The starting design, a 124-residue nanobody, sat against the strands and adjoining loops of a TonB C-terminal domain-containing protein from a Flavobacteriales bacterium. All structures and binding changes described here were computed from modelled interfaces, and none was measured. Both chains are numbered sequentially, without antibody numbering conventions.

Target: MNKLIITLFLIVPLVGLSQSSEELKFDELFTQLDTMPTYVDGEEALLQFFNENSSMKFIKKKKYGSLVSINFIVSKEGKVYEPKVLVSTTKEKGEEVKRLILLTHWEPGIRKGKKVNVSHNLVVNVE

Starting nanobody: QVQLVESGGGLVQPGGSLRLSCAASGFTSRVLFMGWFRQDPGKEREFVAALSESGDITAYADSVKGRFTISRDNAKNTLYLQMNNPKPEDTAVYYCARFVQRRVGGSPRVYDYWGQGTQVTVSS

A model of the two together, with the target as the first chain:
């Protein structure tokens, strides 16, 4: 009897990617915040960065279209970790956004007046 | 505990229609996206369609746009794929998926969950 292939994503602790010992442990990631992480100068600046650093064309999120949805951690220092493509209309577009997001630096999320590590979701359209 | 169960696959004639269903149970965490993917033997799994949890965002692969429609029934916790005018190249095992944010080991992370798959065969 043929078994259905089940893809298990084994969660391997992120060891050796250097966050300082003073950083909040990843077990304190937040998704309910007073202020969400933002890219400096906003979404238009982020799209401009993507377009300047890729042969692909990135446009504002649309209800329909060719999209990439990506989750990543924004640390309290504004650095990006653990990018994971959730949905991408093609594999190539997902890999490109994953590459690009690792080149970005963000204003961190705020909770109760403090910078915190945040699991953040981004959707962009790729023409 | 969590489960996705596809149904509705089978043999369909070109130009006909077929509706796939994906019943979800046991999900208590935040769903970010739900979608349909497909896989031919010997090929990589490919994207077909996705819907954001809010319903504000919908995406289709170019090969199915205008022919397939993704939708859901929140009361039944069920995701659908309406396949109109299927072509022989749409023959594949179809999988539904959910991308879910949940806390494991103290941190919220995103996990993907997949159903067992349902075969769709479009006669040539």
């Amino acid at each position: 009897m043929n078994k259905l292939i089940i893809t298990l994503f084994l969660i391997v602790p992120l060891v050796g990617l250097s966050q300082s010992s003073e950083e909040l442990k990843f077990d304190e990631l937040f998704t309910q915040l007073d202020t969400m992480p933002t890219y400096v100068d906003g979404e238009e600046a982020l799209l401009q960065f993507f377009n300047e650093n890729s042969s692909m064309k990135f446009i504002k999120k649309k209800k329909y279209g060719s999209l990439v949805s990506i989750n990543f951690i924004v640390s309290k220092e504004g650095k990006v970790y653990e990018p994971k493509v959730l949905v991408s209309t093609t594999k190539e577009k997902g890999e490109e956004v994953k590459r690009l997001i690792l080149l970005t630096h963000w204003e961190p999320g705020i909770r109760k007046g403090k910078k915190v590590n945040v699991s953040h979701n981004l959707v962009v359209n790729v023409e | 505990q969590v489960q996705l169960v596809e149904s509705g696959g089978g043999l369909v004639q070109p130009g006909g229609s077929l509706r796939l269903s994906c019943a979800a149970s046991g999900f208590t965490s935040r769903v970010l996206f739900m979608g349909w993917f497909r896989q031919d033997p010997g090929k990589e799994r490919e994207f077909v369609a996705a819907l954001s949890e809010s319903g504000d965002i919908t995406a289709y692969a170019d090969s199915v746009k205008g022919r397939f429609t993704i939708s859901r029934d929140n009361a039944k916790n069920t995701l659908y794929l309406q396949m109109n005018n299927p072509k022989p190249e749409d023959t594949a095992v179809y999988y539904c998926a959910r991308f879910v944010q949940r806390r494991v080991g103290g941190s919220p992370r995103v996990y993907d969950y997949w159903g067992q798959g349902t075969q769709v065969t479009v006669s040539s």

The binder's F33, F47, A50 and F99 gathered around target V87, while CDR2 lay along the target's K61–Y64 loop. CDR3 reached from the target's F26–T31 loop to the strand carrying K84 and L86. Binder E44, R109 and D112 formed salt bridges with target K91, E82 and K84, respectively. Each candidate was made from the best design so far, the parent, and compared with it.

Predicted affinity for the target following S107R/V110W, both in CDR3, decreased. Binder S107 had hydrogen-bonded to the backbone of target F26 and D27, while V110 had rested on target N71 and L86. The candidate could not be placed reliably, so crowding by either larger side chain remained only a possibility.

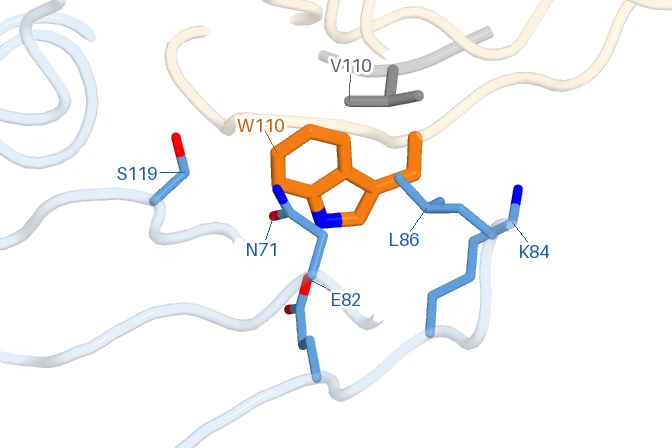
V110W is shown with the old side chain in gray, the new one in orange, and target residues including N71, K84 and L86 in blue. The close-ups each come from a single predicted structure, whose polar contacts are dashed; only those that persist from model to model count as bonds in the text.

T58I/V110A was predicted to be favorable for binding and became the parent. In CDR2, I58 preserved the threonine's backbone hydrogen bond to target K63 and its packing against Y64. The smaller A110 kept target N71 and the backbone bond to K84 but released L86. The pose shifted, and binder F47 lost touch with target S88. These contacts did not explain the gain, and neither substitution could be credited alone.

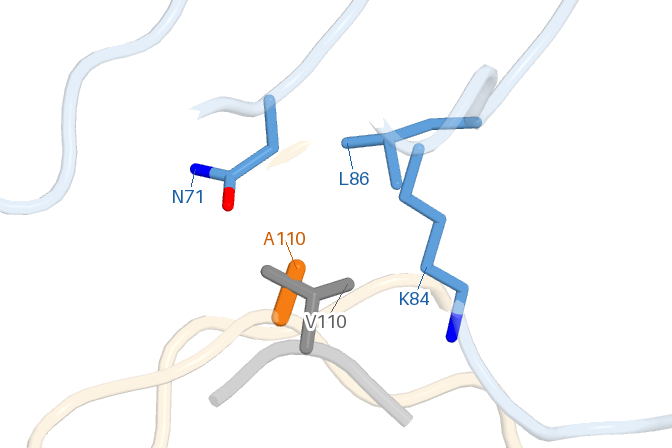
V110A is shown beside target N71, K84 and L86.

Put simply, D112S was expected to make the binder stick far less tightly. This CDR3 aspartate had paired with target K84, and a short, neutral serine cannot form a salt bridge. No dependable pose emerged, suggesting that the charge pair helped anchor the loop.

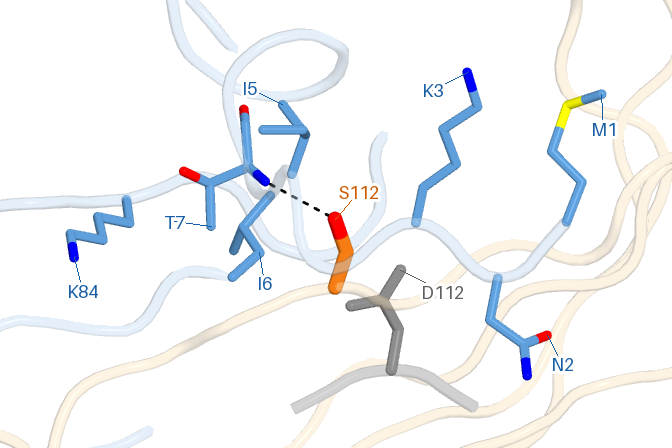
D112S is shown with target K84 and N-terminal residues including M1, K3 and I5.

The G106D variant showed greatly reduced predicted binding. The CDR3 glycine had only grazed target D27, and the aspartate found no lasting partner. The binder shifted, losing backbone bonds from I58 to target K63 and from A110 to target K84. The loop may have needed glycine's conformational freedom, and the nearby acidic target residues may also have repelled the added charge.

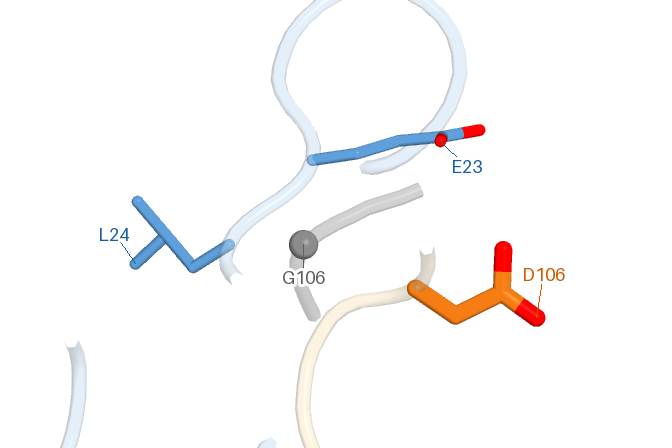
G106D is shown near target E23 and L24, with the old binder laid onto the new pose.

Modelled affinity following P108D increased, and the substitution was carried forward. In the parent, this CDR3 proline had simply leaned on target L29. The aspartate made a backbone-to-backbone hydrogen bond with L29, packed against T31, and bonded to both its side chain and backbone. Proline lacks an amide hydrogen, so replacing it offered a backbone donor as well as a polar side chain. These additions apparently outweighed the loss of backbone bonds at binder I58 and A110.

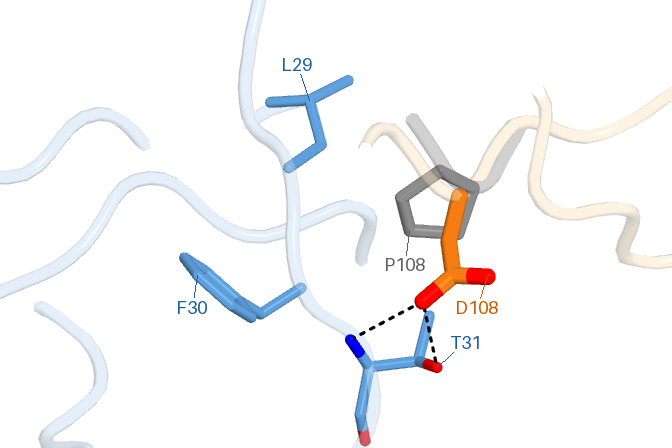
P108D is shown against target L29, F30 and T31.

A110T was computed to be about neutral for binding, and the parent was retained. Threonine added packing on target L86 to the alanine's contact with N71. Elsewhere, binder I58 regained its hold on target K63 and Y64, while binder L32 and I57 let go of target N121 and L67. The position seemed to tolerate a small branched side chain without profiting from it.

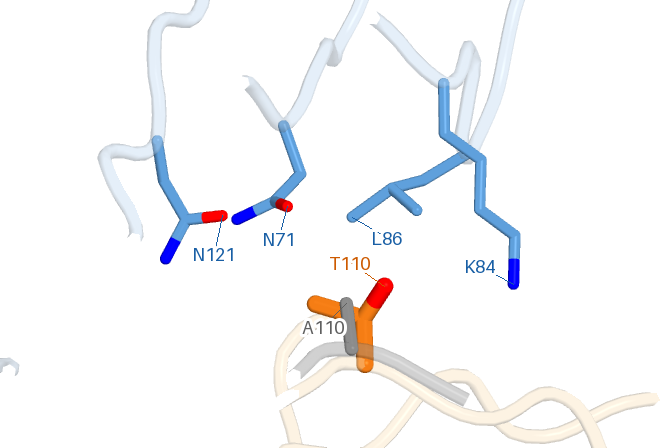
A110T is shown among target N71, K84, L86 and N121.

D108L was predicted to make the binder hold the target much more loosely. Leucine packed on target L29, as proline had, but made none of the aspartate's hydrogen bonds to L29 and T31. Binder Q101 also parted from target T31. Because leucine has an amide hydrogen, a free backbone donor was evidently insufficient, and a polar side chain was probably needed too.

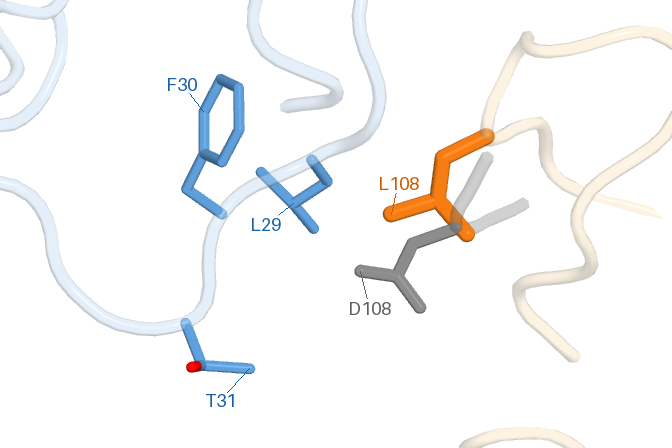
D108L is shown against target L29, F30 and T31.

The G106Y/D108S variant showed a large drop in modelled binding. It put a bulky ring where glycine had skimmed target D27–L29, and shortened the side chain that had bonded to target T31. The resulting pose was too uncertain to interpret, leaving serine's own effect unknown.

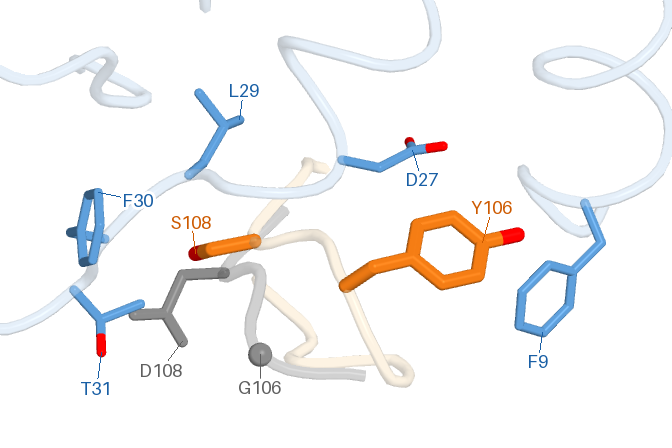
G106Y/D108S is shown with target F9, D27, L29, F30 and T31.

Computed affinity following F99M decreased. The phenylalanine, in CDR3, had covered both L86 and V87 on the target, whereas methionine reached only L86. Binder F33 also lost its contact with target L67. A broad, rigid ring seemed to fit this hydrophobic patch better than a flexible chain.

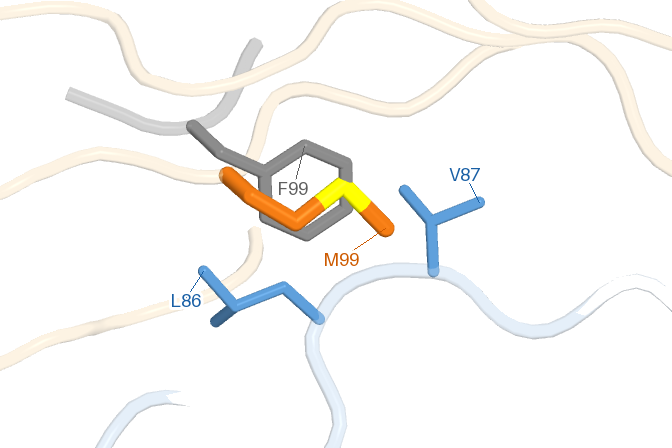
F99M is shown beside target L86 and V87.

F99I/S107F was strongly unfavorable for predicted binding. Like methionine, I99 kept target L86 and lost V87. F107 packed on target F26 and L29 but gave up the serine's hydrogen bonds along the backbone from F26 to L29. The pose moved, and binder Q101 separated from target T31 and S119. Either substitution could have contributed, and the added aromatic packing did not rescue the pair.

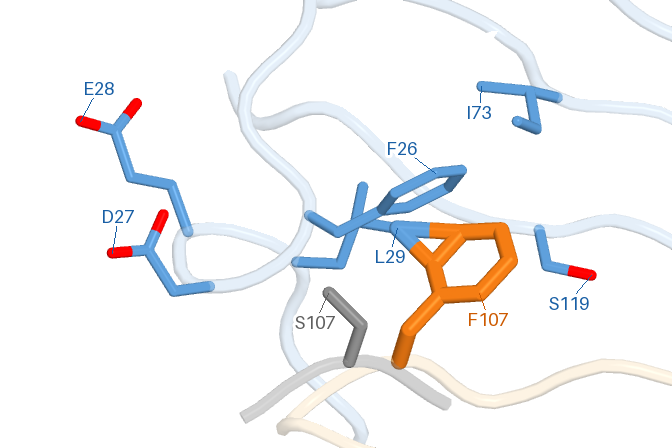
S107F is shown with target F26–L29, I73 and S119.

Put simply, Q101T was expected to make the binder stick much less tightly. The CDR3 glutamine had lain against target T31 and hydrogen-bonded to S119 and N121, whereas threonine merely brushed N71 and S119. The binder shifted, and its F99 came away from target V87. Although polar, threonine was probably too short to span the gap.

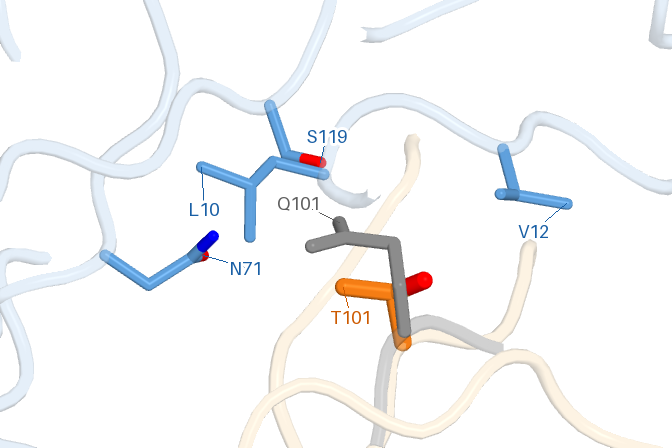
Q101T is shown with target L10, V12, N71 and S119, with the old binder laid onto the new pose.

The I57F variant showed improved predicted binding and became the parent. In CDR2, the ring retained the isoleucine's packing on target L67 and V123 and also reached K61, whose long side chain offers a nonpolar surface. Its neighbor I58 recovered contact with target Y64 and formed backbone bonds to K63 and G65. The larger residue may have seated CDR2 more closely against this loop.

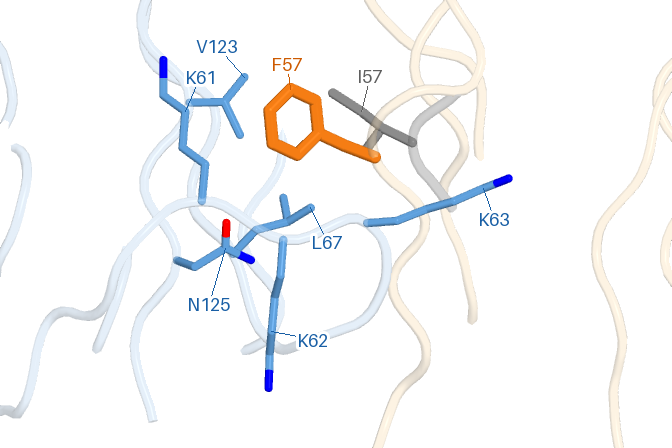
I57F is shown among target K61–K63, L67, V123 and N125.

Modelled affinity following G106W/S107G fell sharply. The serine's hydrogen bonds to the target's F26–L29 backbone disappeared, and both new residues made only glancing contact with target N117. In the shifted pose, binder F57 lost target K61, and I58 lost its backbone bonds. Added bulk at one position and a missing hydroxyl at the next were both plausible causes.

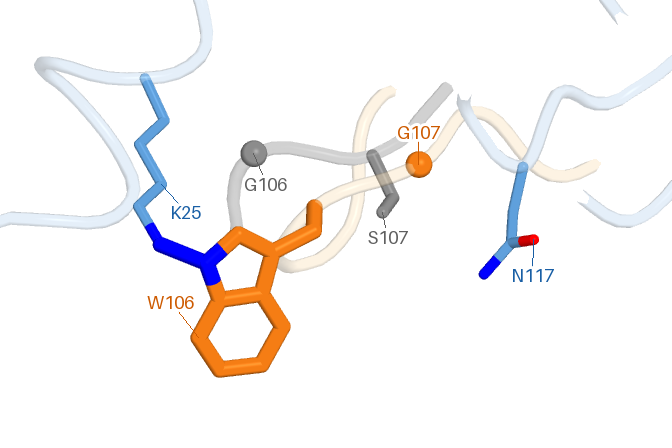
G106W/S107G is shown with target K25 and N117, with the old binder laid onto the new pose.

D108N was roughly neutral for predicted binding, so the aspartate stayed. Asparagine kept the backbone pairing with target L29 and the packing on T31, but exchanged the hydrogen bonds to T31 for bonds with L29 and S119. Read alongside leucine, this suggested that compact shape and hydrogen bonding mattered more here than negative charge.

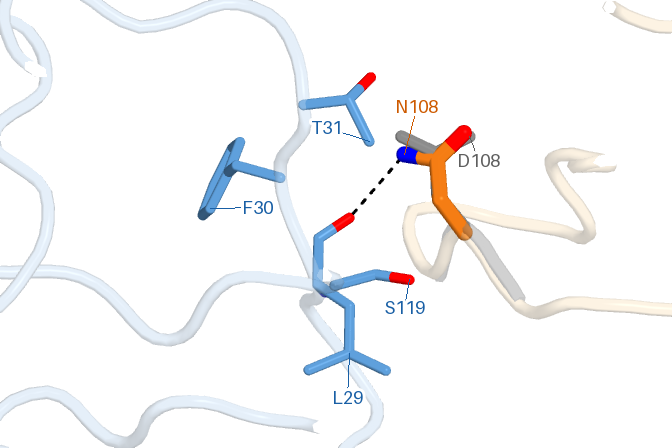
D108N is shown with target L29, F30, T31 and S119.

D56A/A110L was predicted to loosen the binder's grip on the target. Position 56, in CDR2, scarcely met target K62 and K63 with either side chain. L110 packed on target N71 and L86, as alanine did in this parent, but lacked its backbone bond to K84. Binder S107 and R109 also lost hydrogen bonds to target E28 and F26. Leucine may have nudged CDR3 aside, although removing an acid near the target's lysines could also have been costly.

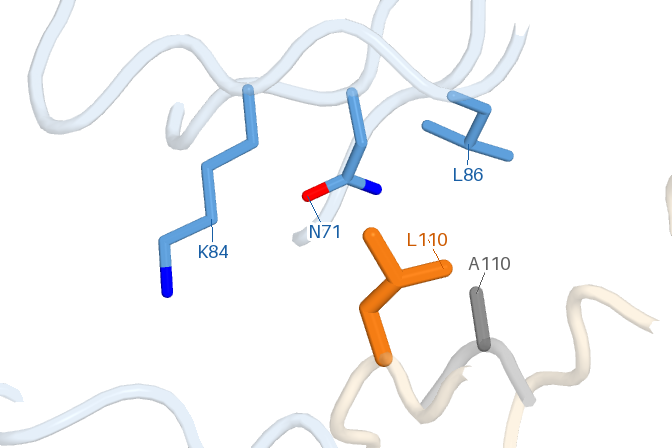
A110L is shown beside target N71, K84 and L86.

The best design overall carried I57F/T58I/P108D/V110A. Its predicted binding was far better than that of the starting design, and its interface was modelled with confidence.

Final nanobody: QVQLVESGGGLVQPGGSLRLSCAASGFTSRVLFMGWFRQDPGKEREFVAALSESGDFIAYADSVKGRFTISRDNAKNTLYLQMNNPKPEDTAVYYCARFVQRRVGGSDRAYDYWGQGTQVTVSS

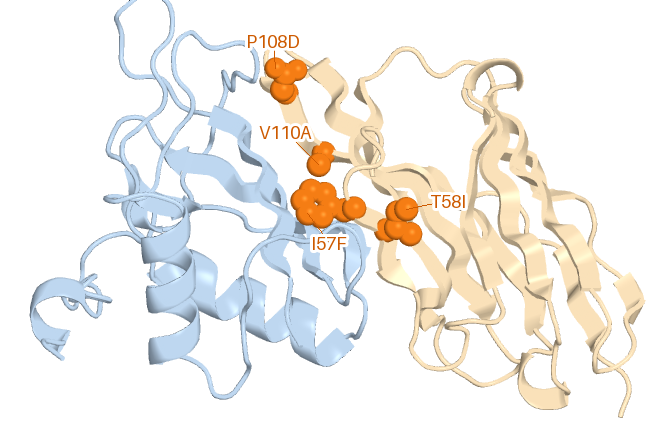
The whole final complex is shown with the target in pale blue, the binder in pale orange, and side chains that differ from the start as orange spheres.

For this target, the predictions favored aromatic packing on the hydrophobic strands: binder F57 across target K61, L67 and V123, and binder F99 over target L86 and V87. Binder F33 and F47 completed that surface, and I58 paired with the neighboring loop through its backbone, though none of these was tested alone. Along the target's F26–T31 loop, the predictions favored compact polar residues, with serine at binder position 107 and aspartate or asparagine at 108, preceded by glycine at 106. They also favored the reach of binder Q101 toward target S119 and N121, the charge of binder D112 opposite target K84, and a small residue such as alanine or threonine at 110. The changes to avoid were leucine at 108, aspartate at 106, loss of the ring at 99, shortening of Q101 and removal of the charge at 112. Bulky residues at 106, 107 and 110 also appeared only in candidates with weaker predicted binding, although always alongside a second substitution.